# Shaping a nanobody against a redox disulfide domain protein

The target is the hybrid cluster protein-associated redox disulfide domain protein from Eubacteriales.

Target sequence: MLTKEMTVGQVLRQYPQTVQVFLELGMHCLGCPSSTMESLEGAALTHGKKPDELIAKLNKAITTV

Starting nanobody, numbered sequentially along the chain: EVQLLESGGGEVQPGGSLRLSCAASGFTVRDSDMHWYRQAPGKQREWVSTIWDSGTIQYASSVKGRFTISRDNAKNTLYLQMSSLRAEDTAVYYCAKFEFPDDDDALRIYWGQGTLVTVKP

Co-folded model of the target and the binder:
Amino acid sequence: MLTKEMTVGQVLRQYPQTVQVFLELGMHCLGCPSSTMESLEGAALTHGKKPDELIAKLNKAITTV
Amino acid sequence: EVQLLESGGGEVQPGGSLRLSCAASGFTVRDSDMHWYRQAPGKQREWVSTIWDSGTIQYASSVKGRFTISRDNAKNTLYLQMSSLRAEDTAVYYCAKFEFPDDDDALRIYWGQGTLVTVKP
């Protein structure tokens, strides 16, 4: 169960399949900035997306298909 | 210092098999979470399989039952045994190491250069 308060790094540590979602969001340099400490909410807003939209894409990647 | 070098790619007929290797240096494969990804032309890199440092293994649903991830700790090498290959498996395959330094909590992803697998129609 993902929440908007979880960090990018927490999600990637548990769910390596989510890399594609973050790359599509625009986080192509995941280890360069301190972006992995951002909350999912903060990461979505930084890249001009609604947090609920990001979470839905992440949940789809985790449930696989 | 961390380096990953994939090999073993090539051309294969549908239904064929290949074994990919990822030779690692600068870290110990056994102590790491190791991943395979692939990138088909015009698509983003997608996850294929993970072997966790615990030895727990996971696969993407599209490859489960056909691909086997493994490691050889004596050779510090990660493997992907691919069988029952299909045209949609054509991609550049990358091994990856995720690094989570505790002191700055930054994710670092180390990628190899990739090895091309082509499944001819």
């Amino acid at each position: 169960m993902l929440t908007k308060e979880m960090t990018v790094g927490q999600v990637l540590r548990q769910y390596p399949q989510t890399v594609q979602v973050f790359l599509e969001l625009g986080m192509h340099c995941l280890g360069c900035p301190s972006s992995t400490m951002e909350s999912l909410e903060g990461a979505a807003l930084t890249h001009g997306k609604k947090p609920d939209e990001l979470i839905a894409k992440l949940n789809k990647a985790i449930t696989t298909v | 210092e961390v380096q990953l070098l994939e090999s073993g790619g090539g051309e294969v007929q549908p239904g064929g098999s290949l074994r990919l290797s990822c030779a690692a240096s600068g870290f110990t494969v056994r102590d790491s979470d190791m991943h395979w990804y692939r990138q088909a032309p015009g698509k983003q890199r997608e996850w294929v399989s993970t072997i966790w440092d615990s030895g727990t293994i996971q696969y993407a649903s599209s490859v489960k039952g056909r691909f086997t991830i493994s490691r050889d700790n004596a050779k510090n090498t990660l493997y992907l045994q691919m069988s029952s290959l299909r045209a949609e498996d054509t991609a550049v395959y990358y091994c990856a190491k995720f690094e989570f330094p505790d002191d700055d909590d930054a994710l670092r992803i180390y990628w190899g250069q990739g090895t091309l697998v082509t499944v001819k129609p």

Every structure and binding effect described here is a computational prediction rather than a measurement.

## Around the target's R13

The first mutant is F100I, in the nanobody's CDR3 loop. Taken on its own, it is predicted to favor binding. Isoleucine rests against the target's R13, as phenylalanine does, but its neighbors adjust. The binder's F98 now reaches R13 too, and its I109 trades contact with target L30 for a backbone-to-backbone hydrogen bond with target G31. The gain may come from this resettling of the loop. F100I becomes the reference, the best design so far, on which the next mutant is built and against which it is judged.

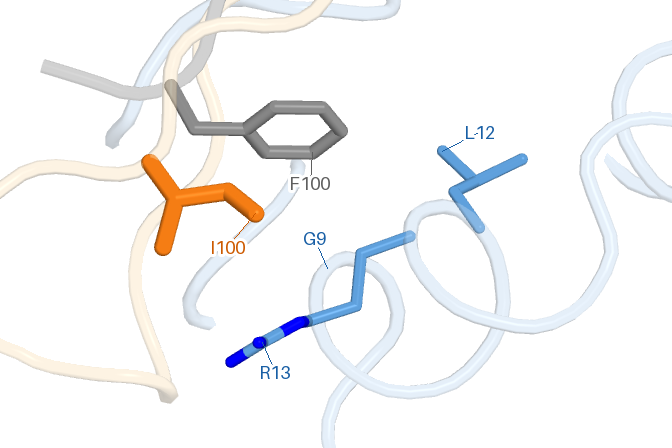
F100I, with the old side chain in gray, the new one in orange and target residues G9, L12 and R13 in blue. Each close-up shows one of several predicted models, with close polar atoms joined by dashes; the discussion ignores those that don't recur across predictions.

Under W52R, in CDR2, the predicted interface is about as strong as before. Tryptophan lies against the target's P16, whereas arginine hydrogen-bonds to the target backbone at R13 and Q14. The binder's Q44 also loses touch with target L23. The gains and losses seem to cancel, and the reference stays.

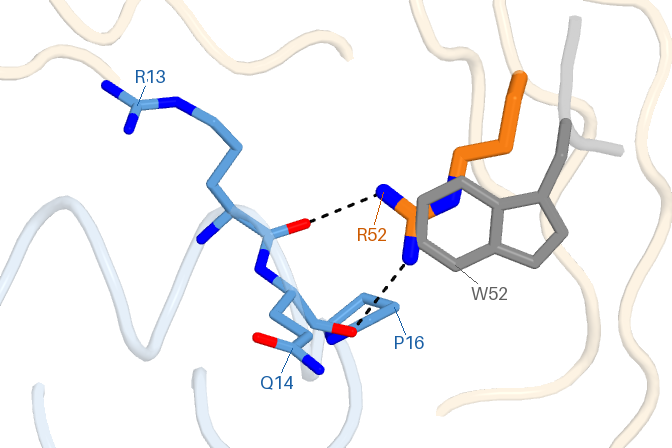
W52R beside target residues R13, Q14 and P16.

## CDR3 and the surface from T7 to M37

D104E+D105N+I109L is expected to weaken the complex greatly. In the reference, the binder's D104 forms a salt bridge with target R13, D105 hydrogen-bonds to target T7 and Q10, and I109 holds target G31. Each change looks conservative, yet the mutant cannot be placed reliably on the target, so no new contacts can show which is responsible. None is kept.

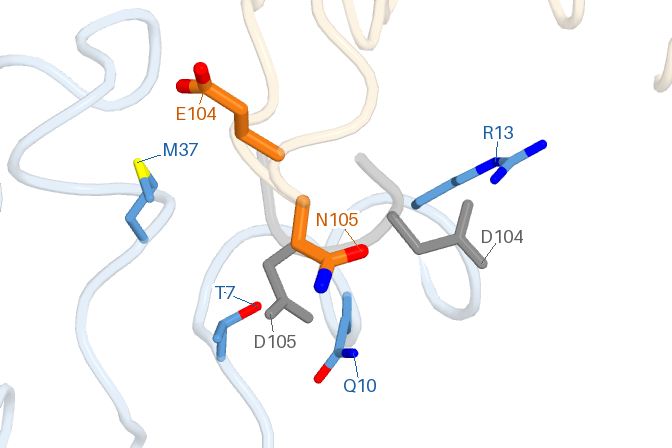
D104E and D105N with target residues T7, Q10, R13 and M37.

The D104Y+A106F mutant shows reduced predicted binding and is set aside. Tyrosine gives up the salt bridge to target R13 and finds no lasting partner, while the binder's position 106 shifts its contact from target M37 to P33. The lost charge pair or the added bulk could explain the result.

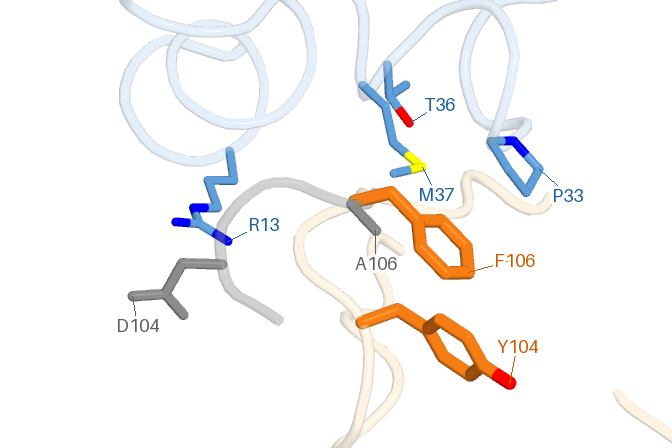
D104Y and A106F near target residues R13, P33, T36 and M37.

Taken together, W52R+I100Y+A106S appears to favor binding in the prediction. The binder's R52 again bonds to the target backbone at R13 and Q14, Y100 keeps the contact with R13, and S106 touches target P33 as well as M37. The binder's D105 also reaches M37, though I109 loses its hydrogen bond to target G31. Since W52R alone is about neutral, the gain probably needs at least one of the other changes. All three enter the reference.

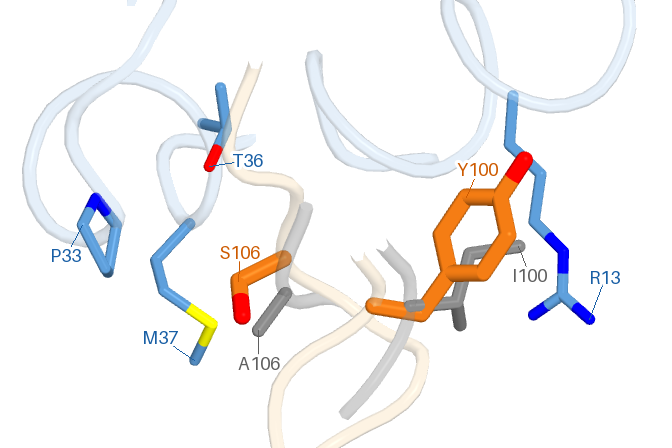
I100Y and A106S with target residues R13, P33, T36 and M37.

Under R52W+S106A+R108T, the modelled interface becomes weaker. Tryptophan returns to target P16 at the cost of arginine's hydrogen bonds, and the binder's L107 slips off target R13. Alanine keeps serine's partners, and position 108 only grazes the target with either side chain. The clearest differences thus lie at 52 and 107, but no single change can be blamed. The reference is unchanged.

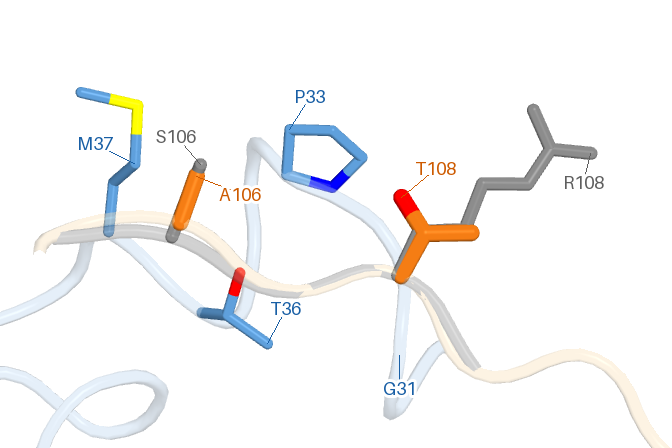
S106A and R108T near target residues G31, P33, T36 and M37.

## L107 and its neighbors in the loop

Note that L107Q is expected to weaken the complex severely. Leucine nestles among the target's L12, R13 and T36, while glutamine retains only the backbone hydrogen bond to T36. Along the binder's loop, D104 loses its salt bridge and D105 its hydrogen bonds to target T7 and Q10, although F98 gains contact with target L12. This suggests that leucine is a hydrophobic anchor that also positions its neighbors, a job poorly suited to a polar amide. Leucine stays.

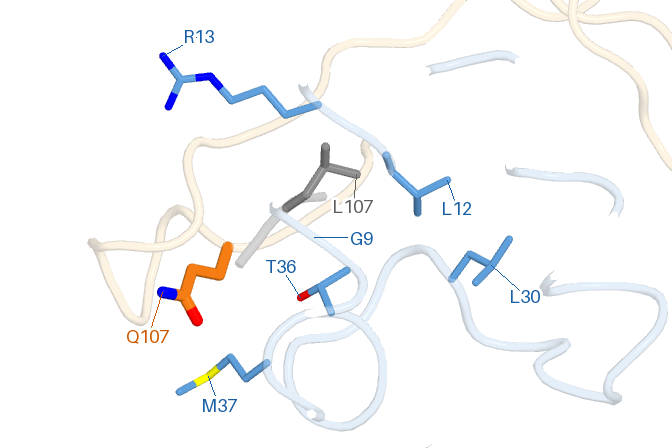
L107Q among target residues G9, L12, R13, L30, T36 and M37.

The E99D mutant shows essentially unchanged predicted binding. The change shortens the side chain and preserves its negative charge, and neither version makes lasting contact with the target. The reference keeps E99.

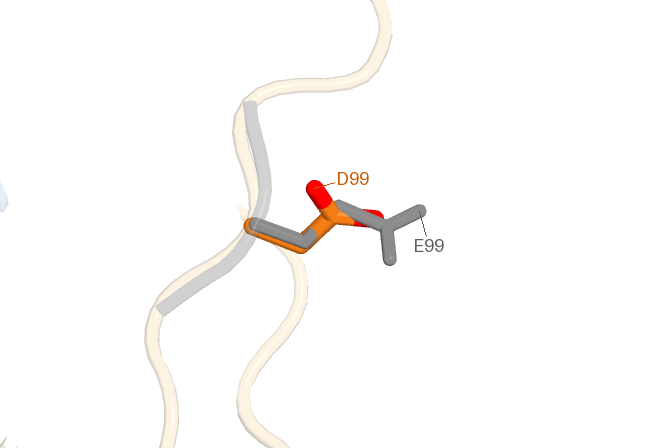
E99D, with no target residue close enough to be drawn.

Taken as a set, Y59K+Y100R+S106T is predicted to disfavor binding. Position 59, in CDR2, has no stable target partner either way. R100 still lies against target R13, but now brings positive charge close to positive charge. The binder's T106 and D104 gain backbone hydrogen bonds to R13, while the D104 salt bridge disappears, as does the contact between position 106 and target P33. Repulsion is a plausible contributor, and the mutant is dropped.

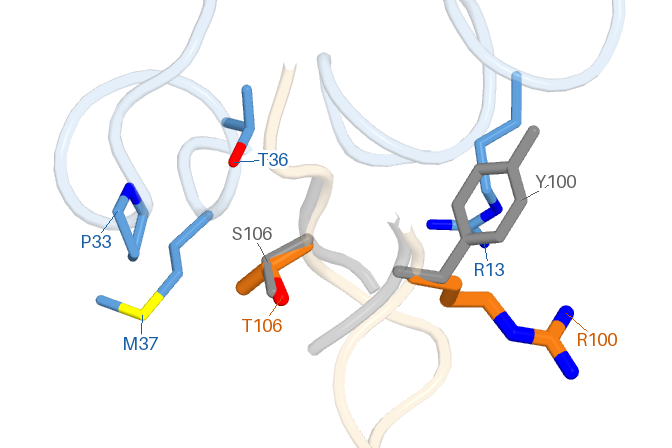
Y100R and S106T with target residues R13, P33, T36 and M37.

Under D105S, the computed interface is neither clearly stronger nor weaker. Serine keeps the backbone hydrogen bond to target T7, but loses aspartate's bond to target Q10 and its contact with M37. Meanwhile the binder's I109 recovers its backbone bond to target G31, which may compensate. The change is not adopted.

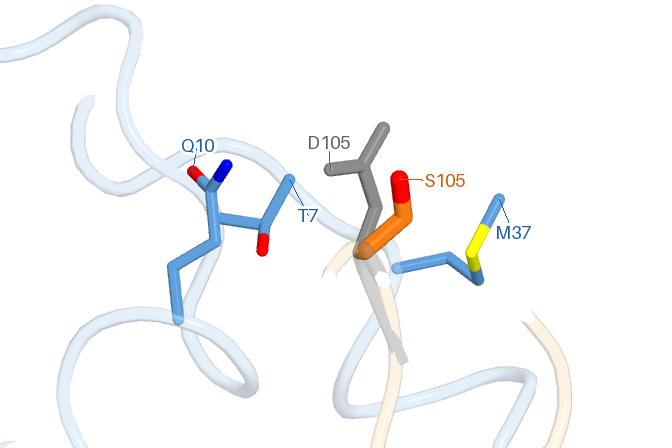
D105S beside target residues T7, Q10 and M37.

Y100D+S106M+L107Q is expected to leave the complex much weaker, and is discarded. Aspartate might seem a natural partner for target R13, but D100 makes no lasting contact. M106 keeps target P33 and M37, and Q107 finds hydrogen bonds to target T7 and Q10. Elsewhere in the binder, F98 leaves target P16, D104 loses its salt bridge and D105 its bond to T7. L107Q is very costly alone, so it could account for much of this loss.

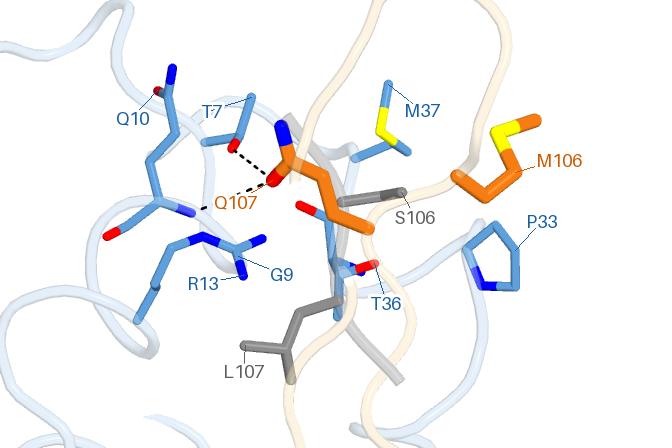
S106M and L107Q with target residues T7, G9, Q10, R13, P33, T36 and M37.

## Beside the target's L30 and G31

The I109Q mutant shows sharply reduced predicted binding. In the reference, isoleucine only brushes the target's loop residues L30 and G31, yet with glutamine the nanobody has no reliable placement. Such light contacts do not explain so large an effect. Perhaps isoleucine helps hold CDR3 in shape, and it remains in the reference.

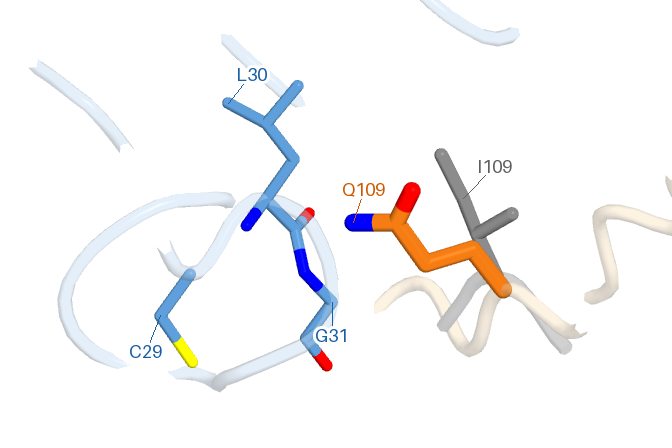
I109Q near target residues C29, L30 and G31.

## The middle of CDR3, facing T7, Q10 and M37

Taken as a pair, P101D+D105S appears to favor binding in the model, and becomes the reference. Proline only skims target P33, and D101 has no steady partner. S105, however, fits against target T7 and Q10 while keeping its backbone bond. The binder's Y100 gains target Q10, D104 moves to target M37, and I109 bonds to target G31. Target R13 loses both the salt bridge and its contact with the binder's L107.

D105S alone is about neutral on the same background, so P101D seems to make the difference, by itself or together with serine. Removing proline's rigid ring may let the loop settle differently.

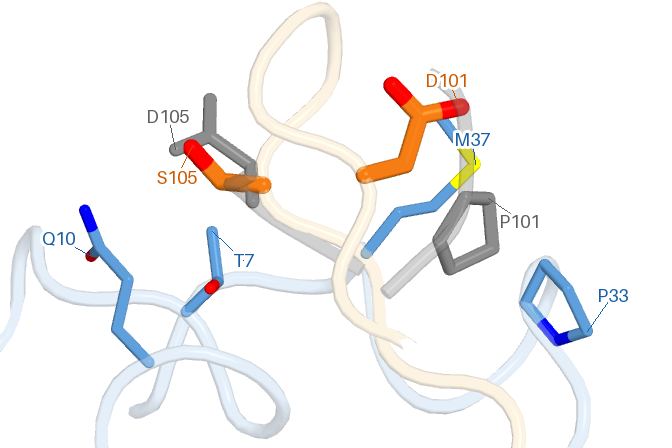
P101D and D105S with target residues T7, Q10, P33 and M37.

Under S105I, the predicted interface becomes far weaker. The backbone bond to target T7 survives, but isoleucine leans on target M37 instead of T7 and Q10. The binder's D104 loses M37, Y100 loses Q10, and R108 loses target P33. A branched, nonpolar side chain here appears to disturb the surrounding loop, so serine stays.

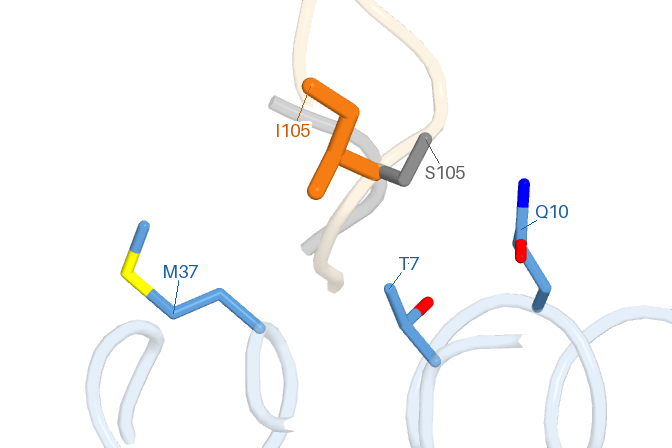
S105I beside target residues T7, Q10 and M37.

D104F+R108T is expected to weaken the complex. F104 lies against target R13 instead of M37, and T108 makes only glancing contact with target G31 and P33, where arginine rests firmly on P33. The binder's Y100 and S105 both lose their fit against target Q10. The new ring may pull the loop out of place, but R108T also appears in an earlier losing mutant, so either change could matter. Neither is kept.

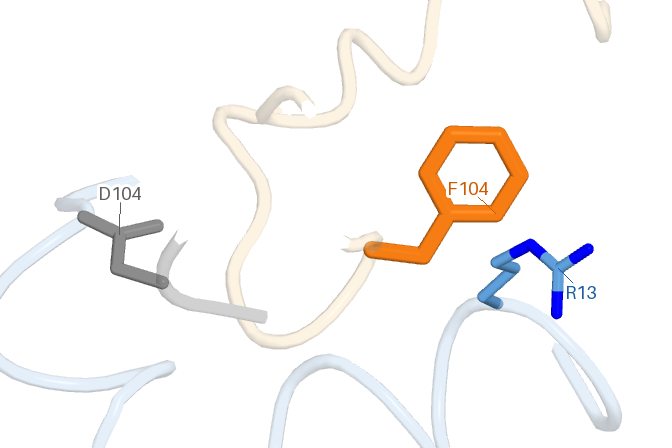
D104F beside target R13, with the old binder laid onto the new pose.

## Across the face, from P16 to M37

The H35V+S106F+L107M mutant shows greatly reduced predicted binding and is rejected. In CDR1, valine hardly reaches target P16, which histidine contacts well. F106 and M107 keep the partners of the residues they replace, but the binder's S105 loses its bond to target T7, Y100 loses target Q10, and D104 swaps target M37 for the R13 salt bridge. Both a looser fit at P16 and crowding in CDR3 are possible causes.

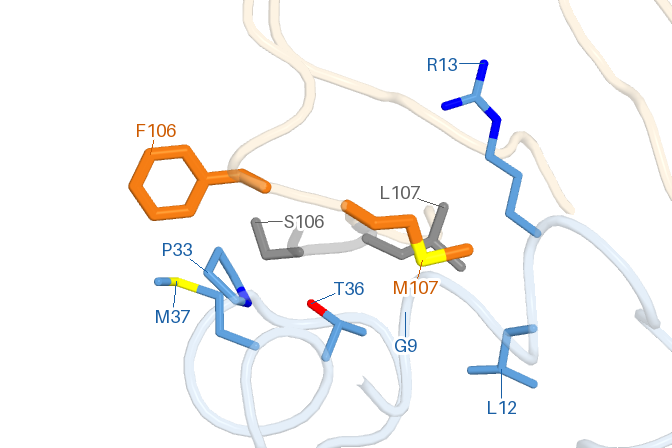
S106F and L107M among target residues G9, L12, R13, P33, T36 and M37.

Taken together, D104V+S105Q is predicted to be roughly binding-neutral. Valine touches target M37 as aspartate does, and glutamine preserves serine's contacts with target T7 and Q10. Position 104 apparently needs no charge in this arrangement, and 105 can hold a longer polar side chain. The reference stands.

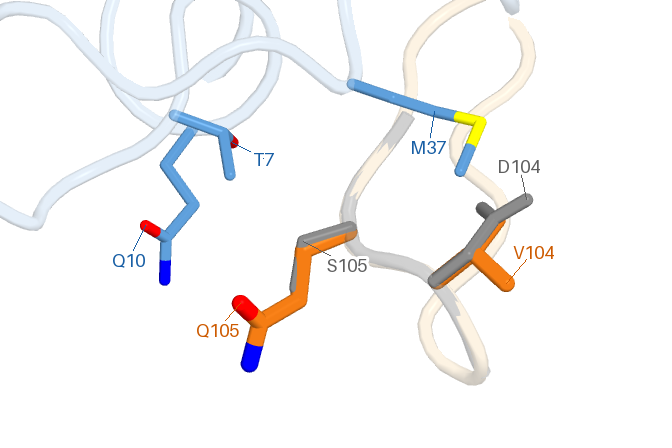
D104V and S105Q with target residues T7, Q10 and M37.

Under Y100W+D102Q, the modelled interface becomes much weaker. Tyrosine spans the target's G9, Q10 and R13, whereas tryptophan contacts only R13. Q102 loses aspartate's faint touch on R13, the binder's D104 leaves target M37, and S105 loses its bond to target T7. The larger ring may fit this helix poorly, although removing the charge at 102 could also contribute. Neither change is carried forward.

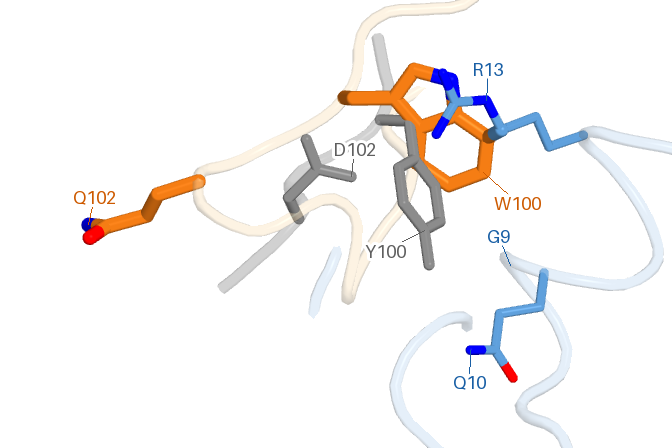
Y100W and D102Q near target residues G9, Q10 and R13.

## The whole interface

The best design overall carries W52R+F100Y+P101D+D105S+A106S. It is predicted to bind far better than the starting nanobody, and its interface is modelled with confidence.

Final sequence: EVQLLESGGGEVQPGGSLRLSCAASGFTVRDSDMHWYRQAPGKQREWVSTIRDSGTIQYASSVKGRFTISRDNAKNTLYLQMSSLRAEDTAVYYCAKFEYDDDDSSLRIYWGQGTLVTVKP

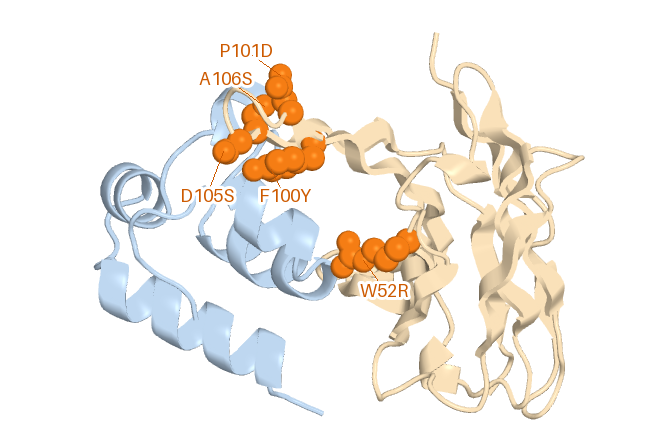
The final complex, with the target in pale blue, the binder in pale orange and side chains that differ from the start as orange spheres.

The predictions favor a binder that covers the target's P16 with ring-bearing side chains, here H35, Y37, W47 and F98, and lays CDR3 across the target's G9–R13 helix and G31–M37 stretch. The firmest evidence, from single changes, supports hydrophobic residues at binder positions 107 and 109: leucine against target G9, L12 and T36, and isoleucine beside target G31. Position 105 does best with a polar side chain facing target T7 and Q10.

Combined changes support arginine at binder position 52 for hydrogen bonds to the target backbone, tyrosine at 100 along the helix, aspartate in place of proline at 101, a small residue at 106 by target P33 and M37, and arginine at 108. The salt bridge from 104 to target R13 appears dispensable.

The clearest things to avoid are glutamine at 107 or 109 and isoleucine at 105. With less certainty, because they come bundled with other changes, the predictions also disfavor a charge or tryptophan at 100, aromatic rings at 104 and bulky side chains at 106.